The target was a DUF4828 domain-containing protein from Enterococcus.

Target sequence: MRKKIIYVLFAFIATLAGNKVLQHKKKEATNRQLANYFGTWFFTDDMQKKHTLTITNAYDFSLDQQSLETMLVEATPEKLIVRDQYGFYLIVSSKEMTFYDESADTTYLLYK

Starting nanobody, numbered sequentially along the chain: EVQLVESGGGLVQAGGSLRLSCVASGIGASLDLAAWYRQPPGNERDWVATIVDDNTQYADSVKGRFTVSRDNAKNTLYLQMNSLEPEDTATYYCWDGKSKIWGQGTLVTVSS

This is the structural model for those sequences.
């Protein structure tokens, strides 16, 4: 009886420790992927003008060095969504390497 | 009107190589801001590589294996694909960022 209880406790502890390690590694991988959004990006508009999009590690957006008042909606490895003060969405897709500006209803290729 | 035509796709064994071509034609056609995408069977389209002037960027999954280049005299974009893996099986599309035109795609099948 005492040995059986000890085995159950060890199995329970090992399961909890294994689960905690997996959750930590998953968070680290996600954080590394999210860091790929940060920095200065370029895009070219339909008038062939080059612009900048800067994203900070606090998810602050700046267009052409002008800060935007935005609220973070979603940050996943595949896309980053914020909403500006007028209710328009700004969507960065890492899967497509694009920037969608709802106020202009236009999607741009992002590049560095 | 700008037109993009991809070619060079086919069946290749894993570890093999292919070179894809994308020829741009029409008034205003250029490939100064251009990209390659791929759509695996039953999946959404993914970004592969971008070329802006002489600067190139690659998706992590293809870095070191794929090379994008451009021949301005022929108005042609190339994608050299080396060390192909079954996961590279997809329809490959070129995209012109100025005209926002897609090609029709060329199918690449990599067998194990």
């Amino acid at each position: 009886m005492r040995k059986k209880i000890i085995y159950v406790l060890f199995a329970f502890i090992a399961t909890l420790a294994g689960n905690k390690v997996l959750q930590h590694k998953k968070k680290e991988a996600t954080n590394r992927q999210l860091a790929n959004y940060f920095g200065t990006w370029f895009f070219t508009d339909d008038m062939q003008k080059k612009h900048t999009l800067t994203i900070t590690n606090a998810y602050d957006f700046s267009l052409d060095q002008q800060s935007l008042e935005t609220m973070l909606v979603e940050a996943t490895p595949e896309k980053l969504i914020v909403r500006d003060q007028y209710g328009f969405y700004l969507i960065v897709s890492s899967k497509e390497m694009t920037f969608y500006d709802e106020s202009a209803d236009t999607t741009y290729l992002l590049y560095k | 009107e700008v037109q993009l035509v991809e070619s060079g796709g086919g069946l290749v064994q894993a570890g093999g190589s292919l070179r894809l071509s994308c020829v741009a034609s029409g008034i205003g056609a250029s490939l100064d801001l251009a990209a390659w995408y791929r759509q695996p069977p039953g999946n959404e389209r993914d970004w592969v590589a971008t070329i802006v002037d002489d600067n190139t960027q690659y998706a992590d999954s293809v870095k070191g294996r794929f090379t994008v280049s451009r021949d301005n005299a022929k108005n042609t974009l190339y994608l050299q694909m080396n060390s192909l893996e079954p996961e590279d099986t997809a329809t490959y599309y070129c995209w012109d960022g100025k005209s926002k035109i897609w090609g029709q795609g060329t199918l690449v099948t990599v067998s194990s």

Every structure described here, and every gain, loss or tie in binding, was computed rather than measured.

## Round 1: positions 52 and 100

With arginine in place of Val52 and valine in place of Lys100, the nanobody was predicted to be a far inferior binder. Val52, in CDR2, had rested against the target's Tyr111. Lys100, in CDR3, had formed a salt bridge with the target's Asp46 and a hydrogen bond to the backbone of its Thr107. The variant could not be placed reliably, so neither substitution could be singled out, and the starting design remained the incumbent.

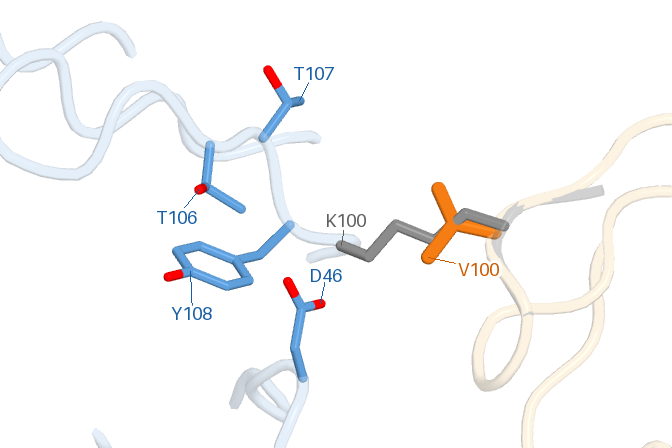
Valine in place of Lys100, laid onto the earlier pose near the target's Asp46 and Thr107, with the old side chain gray, the new one orange and target residues blue. The close-ups each come from a single predicted structure, whose polar contacts are dashed; only those that persist from model to model count as bonds in the text.

## Round 2: positions 57 and 98

Here is what glutamate in place of Gln57 and aspartate in place of Lys98 did: they sharply lowered predicted affinity. Gln57 had lain against the target's Tyr111 and Lys112 and hydrogen-bonded to the latter's backbone, while Lys98 had touched the target's Gln48. No dependable pose emerged. Glutamate cannot donate a hydrogen bond as glutamine can, which may have mattered.

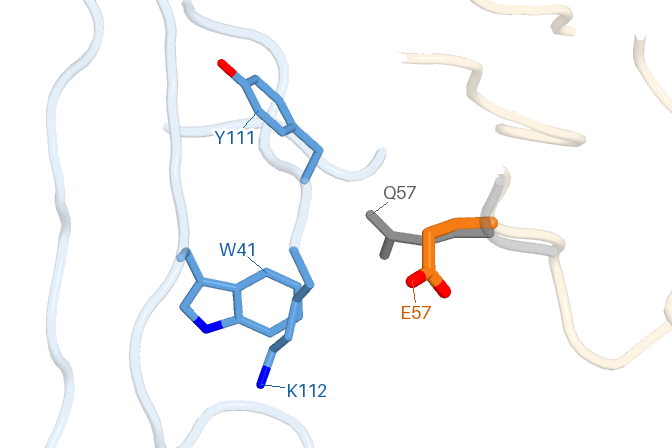
Glutamate in place of Gln57, with the target's Trp41, Tyr111 and Lys112.

## Round 3: positions 52 and 98

Think of glycine in place of both Val52 and Lys98 as a large predicted downgrade. The side chains that had met the target's Tyr111 and Gln48 were gone, and the binding mode became uncertain. Lost packing and floppier loops were both plausible causes.

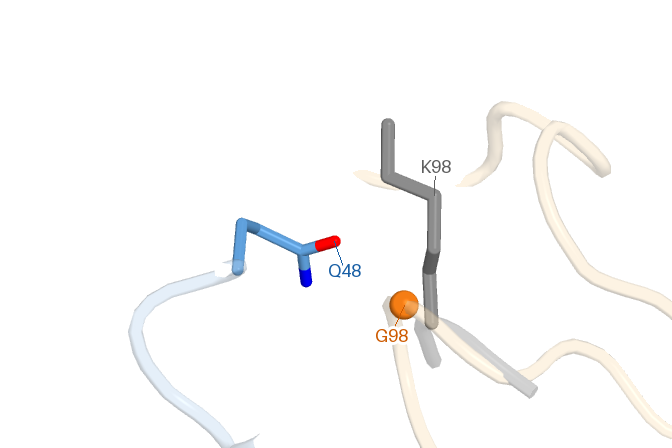
Glycine in place of Lys98, with the target's Gln48.

## Round 4: positions 52 and 97

With proline in place of Val52 and glutamine in place of Gly97, the nanobody was modelled as a far superior binder. Proline kept the contact with the target's Tyr111. Where glycine had made no lasting contact, Gln97 hydrogen-bonded to the backbone of the target's Thr44 and Leu109 and nestled against Tyr108 and Leu109.

An amide can both donate and accept hydrogen bonds, which suits exposed strand backbone, so glutamine was the likelier source of the gain. The binder's Asp46 lost its packing with the target's Lys95, but both substitutions entered the incumbent.

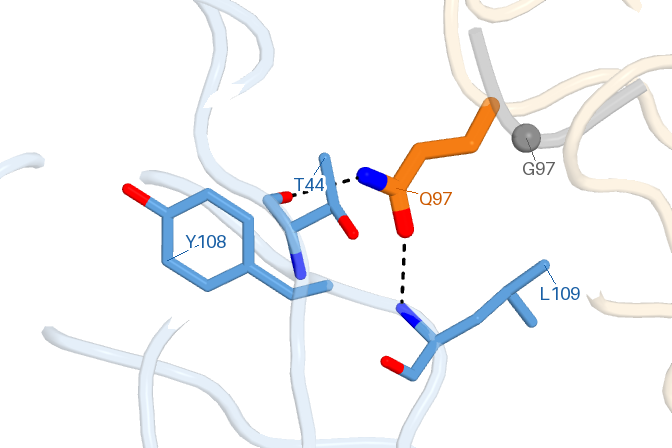
Glutamine in place of Gly97, with the target's Thr44, Tyr108 and Leu109.

## Round 5: positions 52 and 100

Arginine in place of Pro52 and leucine in place of Lys100 cut predicted affinity steeply. Proline's contact with the target's Tyr111 and lysine's salt bridge to its Asp46 gave way to an unresolved pose. As in round 1, a long, charged residue may have fitted poorly at 52, though position 100 had again changed alongside it.

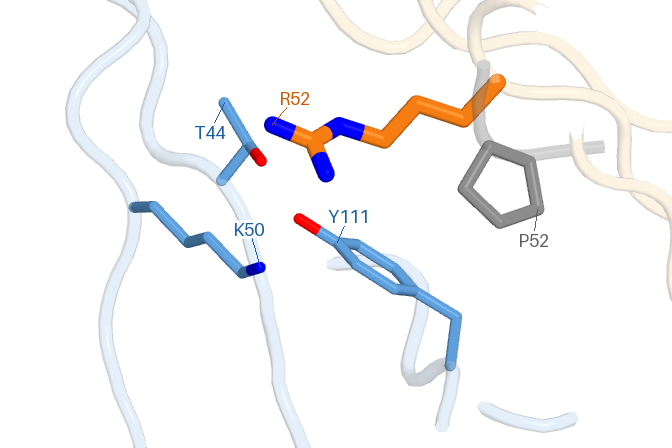
Arginine in place of Pro52, with the target's Thr44, Lys50 and Tyr111.

## Round 6: positions 50 and 52

Serine in place of Thr50 and valine in place of Pro52 amounted to a predicted upgrade. Serine only grazed the target's Leu109, which threonine had pressed against, but the restored valine reached both Leu109 and Tyr111. In CDR1, Asp32 gained a hydrogen bond to the target's Gln48, and Leu33 moved from Leu109 and Tyr111 to Thr44. The binder's Asp46 regained its packing with the target's Lys95, while Gln57 lost its own with Lys112.

A smaller residue at 50 may have let the loops settle differently. This variant became the incumbent.

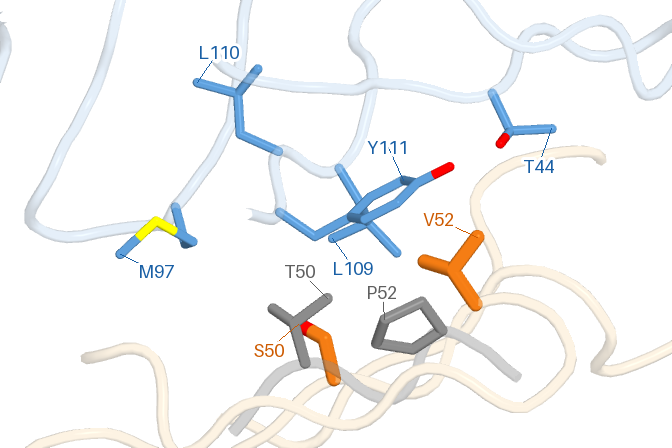
Serine in place of Thr50 and valine in place of Pro52, with the target's Leu109 and Tyr111.

## Round 7: positions 32 and 33

With threonine in place of Asp32 and phenylalanine in place of Leu33, the design was predicted to bind less well. Phenylalanine touched the target's Gln48 as well as Thr44, but threonine lost the hydrogen bond to Gln48, and the binder's Lys100 lost its bond to the target's Thr107 backbone. The extra aromatic surface apparently did not make up for those polar contacts.

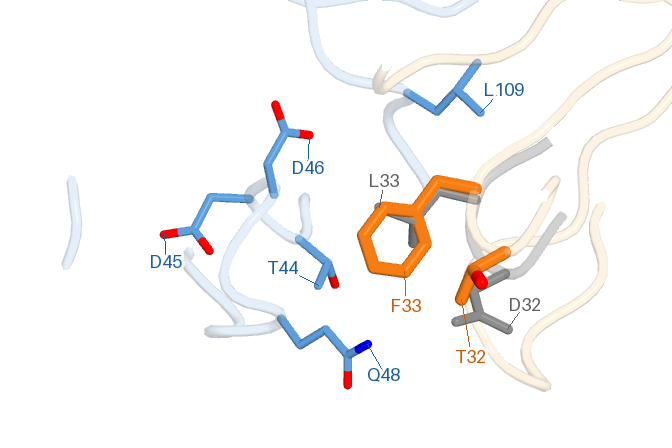
Threonine in place of Asp32 and phenylalanine in place of Leu33, with the target's Thr44 and Gln48.

## Round 8: positions 35 and 55

Leucine in place of Ala35 and alanine in place of Asn55 lowered computed affinity greatly. Ala35 had sat against the target's Leu109, and Asn55 against its Tyr111. The variant found no trustworthy pose, perhaps because leucine crowded a space that suited a methyl group, or because Tyr111 lost a neighbor.

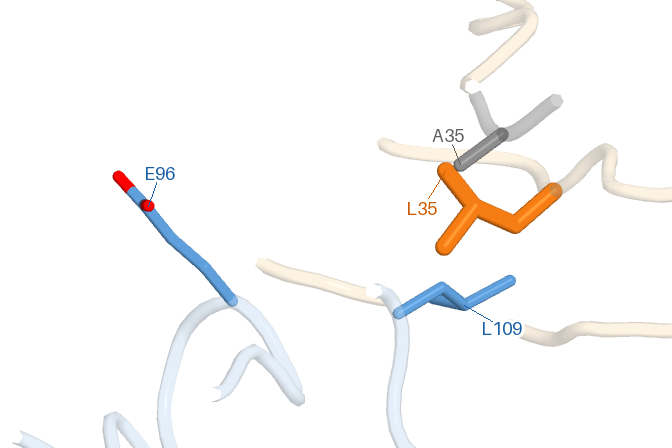
Leucine in place of Ala35, with the target's Glu96 and Leu109.

## Round 9: positions 32 and 53

Think of asparagine in place of Asp32 and serine in place of Asp53 as roughly neutral for predicted binding. Asparagine kept the hydrogen bond to the target's Gln48, suggesting that this bond needed no charge. Serine, like the aspartate before it, only brushed Gln48. The salt bridge from the binder's Lys100 to the target's Asp46 disappeared without evident net cost. The incumbent stayed.

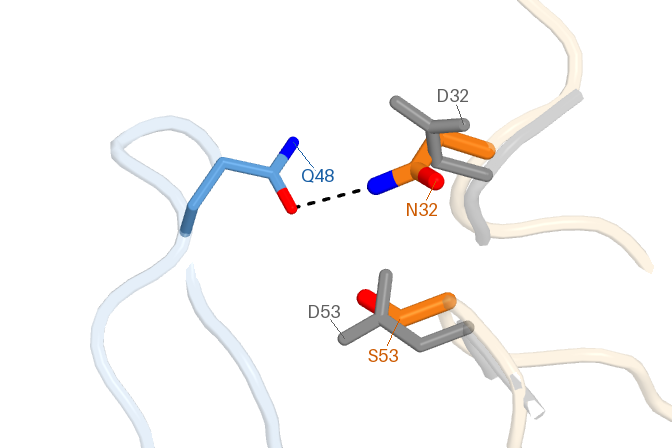
Asparagine in place of Asp32 and serine in place of Asp53, with the target's Gln48.

## Round 10: positions 33 and 95

With alanine in place of Leu33 and threonine in place of Trp95, the nanobody came out as an inferior binder in the prediction. Alanine gave up the target's Thr44 and only skimmed Leu109. Threonine kept no steady contact where tryptophan's broad ring had covered Thr107 and Leu109. The binder's Gln97 and Lys100 also lost their polar links to the target's Asp46, and its own Asp46 lost packing with Lys95. Shrinking two hydrophobic side chains probably loosened the interface.

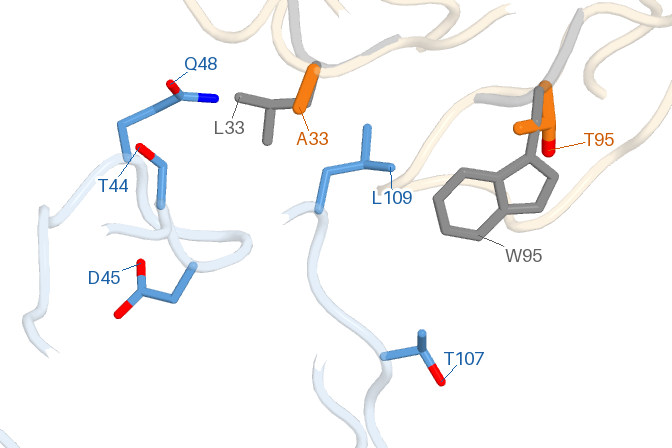
Alanine in place of Leu33 and threonine in place of Trp95, with the target's Thr44, Thr107 and Leu109.

## Round 11: positions 50 and 53

Glycine in place of Ser50 and leucine in place of Asp53 reduced predicted affinity. Glycine lost serine's faint contact with the target's Leu109, while leucine leaned more firmly on Gln48. The binder's Lys100 traded its bonds to the target's Asp46 and Thr107 for one to the Asp105 backbone, and framework Glu44 lost packing with the target's Lys95. Hydrophobic bulk beside a polar glutamine seemed poor compensation.

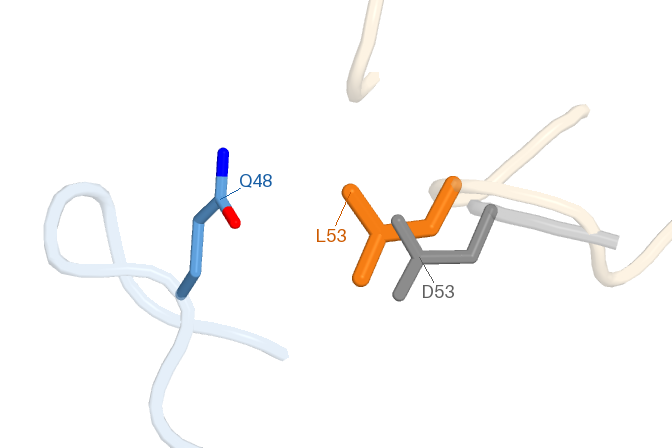
Leucine in place of Asp53, with the target's Gln48.

## Round 12: positions 33 and 35

Alanine in place of Leu33 and valine in place of Ala35 made for a predicted downgrade. Valine still met the target's Leu109, but Ala33 again let go of Thr44. The same links to the target's Asp46 and Lys95 vanished as in round 10, pointing to the shared alanine and suggesting that a longer side chain at 33 helped seat the binder.

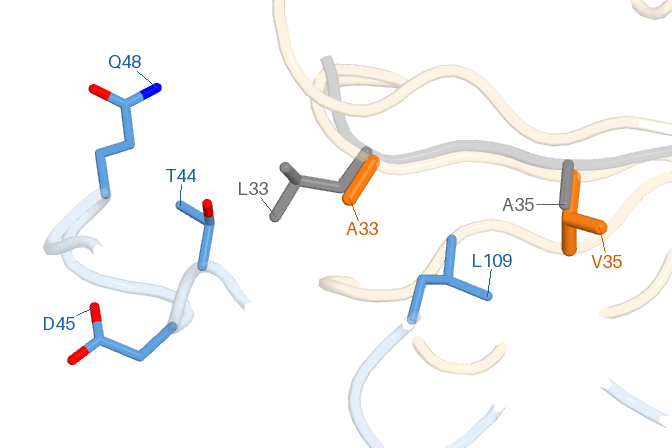
Alanine in place of Leu33 and valine in place of Ala35, with the target's Thr44 and Leu109.

## Round 13: positions 57 and 95

With aspartate in place of Gln57 and leucine in place of Trp95, the design was expected to bind far more weakly. Gln57 had hydrogen-bonded to the backbone of the target's Leu110 and Lys112 and lain against Tyr111, while Trp95 had covered Thr107 and Leu109. The pose became unreliable. Both replacements probably lacked the necessary reach, and aspartate also lacked an amide donor.

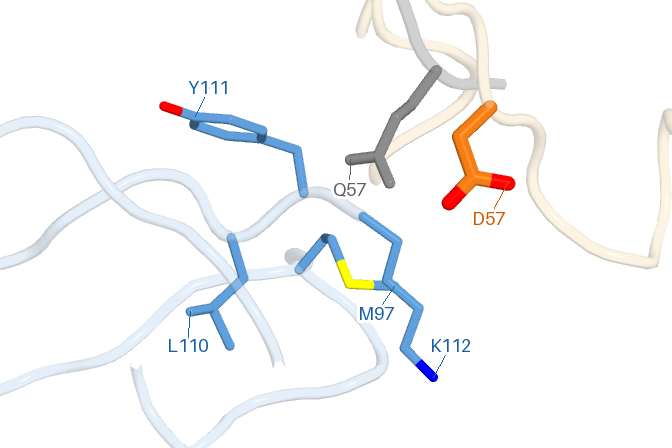
Aspartate in place of Gln57, with the target's Leu110, Tyr111 and Lys112.

## Round 14: positions 35 and 53

Here is what valine in place of Ala35 and serine in place of Asp53 did: they lowered modelled affinity substantially. Valine kept contact with the target's Leu109, and the binder's Ser50 drew closer to it, but Trp95 lost its hold there. Ser53 drifted from the target's Gln48, and hydrogen bonds from Asp32 to Gln48 and from Gln57 to the Leu110 backbone broke.

Since Ser53 had been tolerated in round 9, crowding by valine was the likelier cause. The contacts did not clearly explain why the drop exceeded that of round 12.

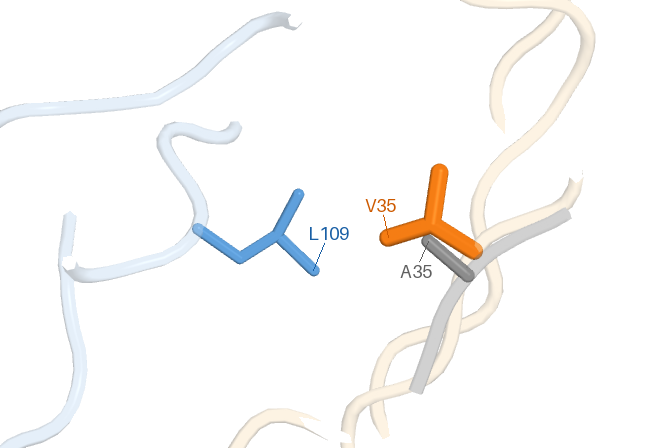
Valine in place of Ala35, with the target's Leu109.

## Round 15: positions 34 and 52

Think of proline in place of Ala34 and threonine in place of Val52 as a severe predicted downgrade. Ala34 had lightly touched the target's Leu109, and Val52 had spanned Leu109 and Tyr111. No convincing complex formed in the model. Proline may have distorted the binder's backbone, or threonine's hydroxyl may have suited the hydrophobic patch poorly.

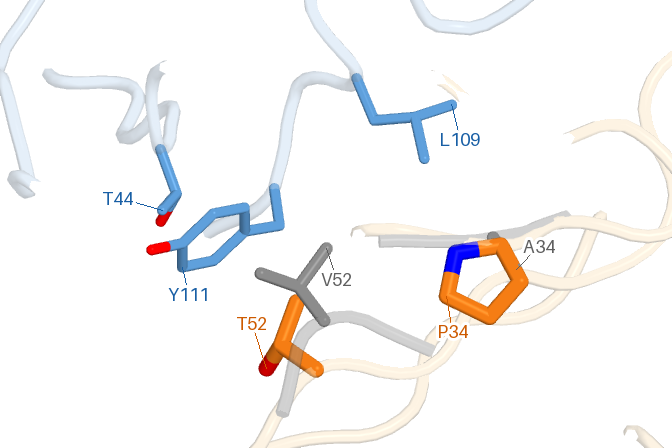
Proline in place of Ala34 and threonine in place of Val52, laid onto the earlier pose near the target's Leu109 and Tyr111.

## Round 16: positions 33 and 100

With methionine in place of Leu33 and threonine in place of Lys100, the nanobody was predicted to be a superior binder. Methionine kept the target's Thr44 and extended to Asp45, plausibly because its flexible, unbranched chain could follow the strand. Threonine made no stable contact, giving up lysine's bonds to the target's Asp46 and Thr107, which were evidently dispensable here. Neither substitution was tested alone, and both entered the incumbent.

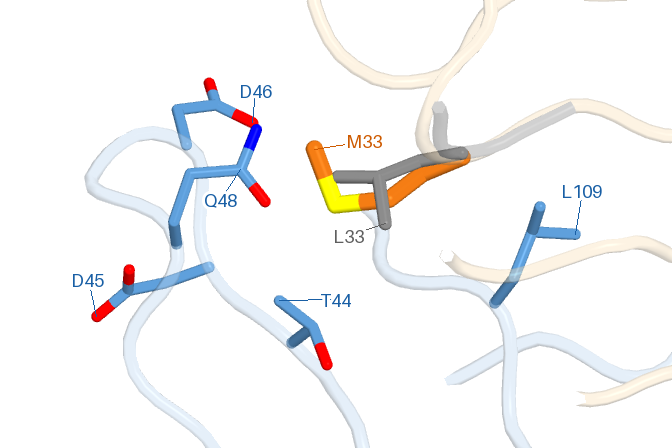
Methionine in place of Leu33, with the target's Thr44 and Asp45.

## Round 17: positions 50 and 97

Lysine in place of Ser50 and tyrosine in place of Gln97 drove predicted affinity far down. Ser50 had grazed the target's Leu109, while Gln97 had hydrogen-bonded to its Asp46 and to the backbone of Thr44 and Leu109. The variant could not be positioned with confidence. Tyrosine was unlikely to reproduce that network, and lysine may have forced charge against Leu109.

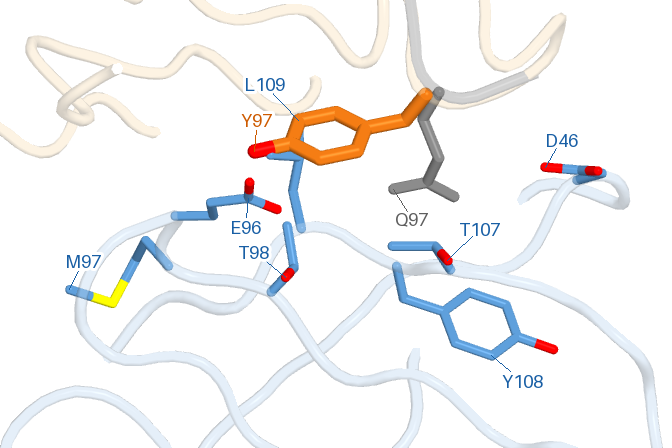
Tyrosine in place of Gln97, laid onto the earlier pose near the target's Asp46, Tyr108 and Leu109.

## Round 18: positions 53 and 97

Asparagine in place of Asp53 and leucine in place of Gln97 added up to a large predicted downgrade. Asn53 gained a hydrogen bond to the target's Gln48, but the binder's Asp32 lost its own, and Trp95 slipped off Thr107. Leucine sat against the target's Tyr108 and Leu109 yet made none of glutamine's hydrogen bonds, suggesting that filling this site was not enough.

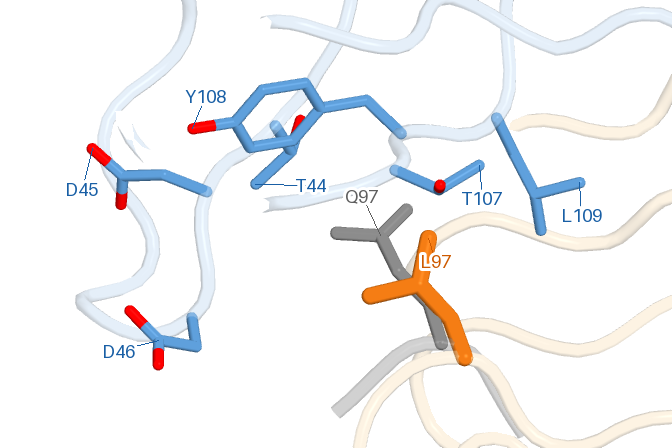
Leucine in place of Gln97, with the target's Thr44, Asp46, Tyr108 and Leu109.

## The best design and what the target favored

The round 16 design was best overall, with a confidently modelled interface and far better predicted binding than the start. It carried methionine in place of Leu33, serine in place of Thr50, glutamine in place of Gly97 and threonine in place of Lys100.

Its sequence: EVQLVESGGGLVQAGGSLRLSCVASGIGASLDMAAWYRQPPGNERDWVASIVDDNTQYADSVKGRFTVSRDNAKNTLYLQMNSLEPEDTATYYCWDQKSTIWGQGTLVTVSS

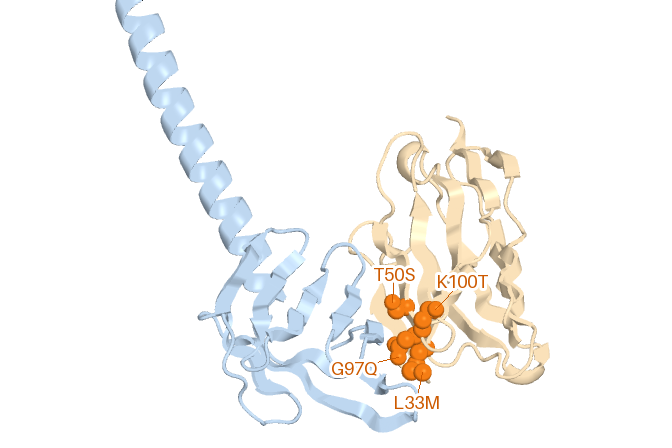
The final complex, with the target pale blue, the binder pale orange and side chains that differ from the start as orange spheres.

Although paired substitutions left individual effects uncertain, the predictions favored glutamine at binder positions 97 and 57, bonding to the target's backbone at Thr44 and Leu109 and at Leu110 and Lys112, respectively. Around the target's Leu109 and Tyr111, they favored a broad tryptophan at 95, a compact nonpolar residue at 52, and small residues at 35 and 50. Position 33 did best with methionine along the target's Thr44 and Asp45, and either aspartate or asparagine at 32 could bond to Gln48. Framework residues Tyr37, Glu44, Asp46 and Trp47 held the target's Lys95 to Met97 but were never varied.

The predictions disfavored designs with extra bulk at 35, alanine at 33, smaller residues at 95, acids at 57, leucine or tyrosine at 97, or long, positively charged side chains at 50 or 52. They favored preserving backbone hydrogen bonds and a close fit around the target's Leu109 over keeping the salt bridge from position 100.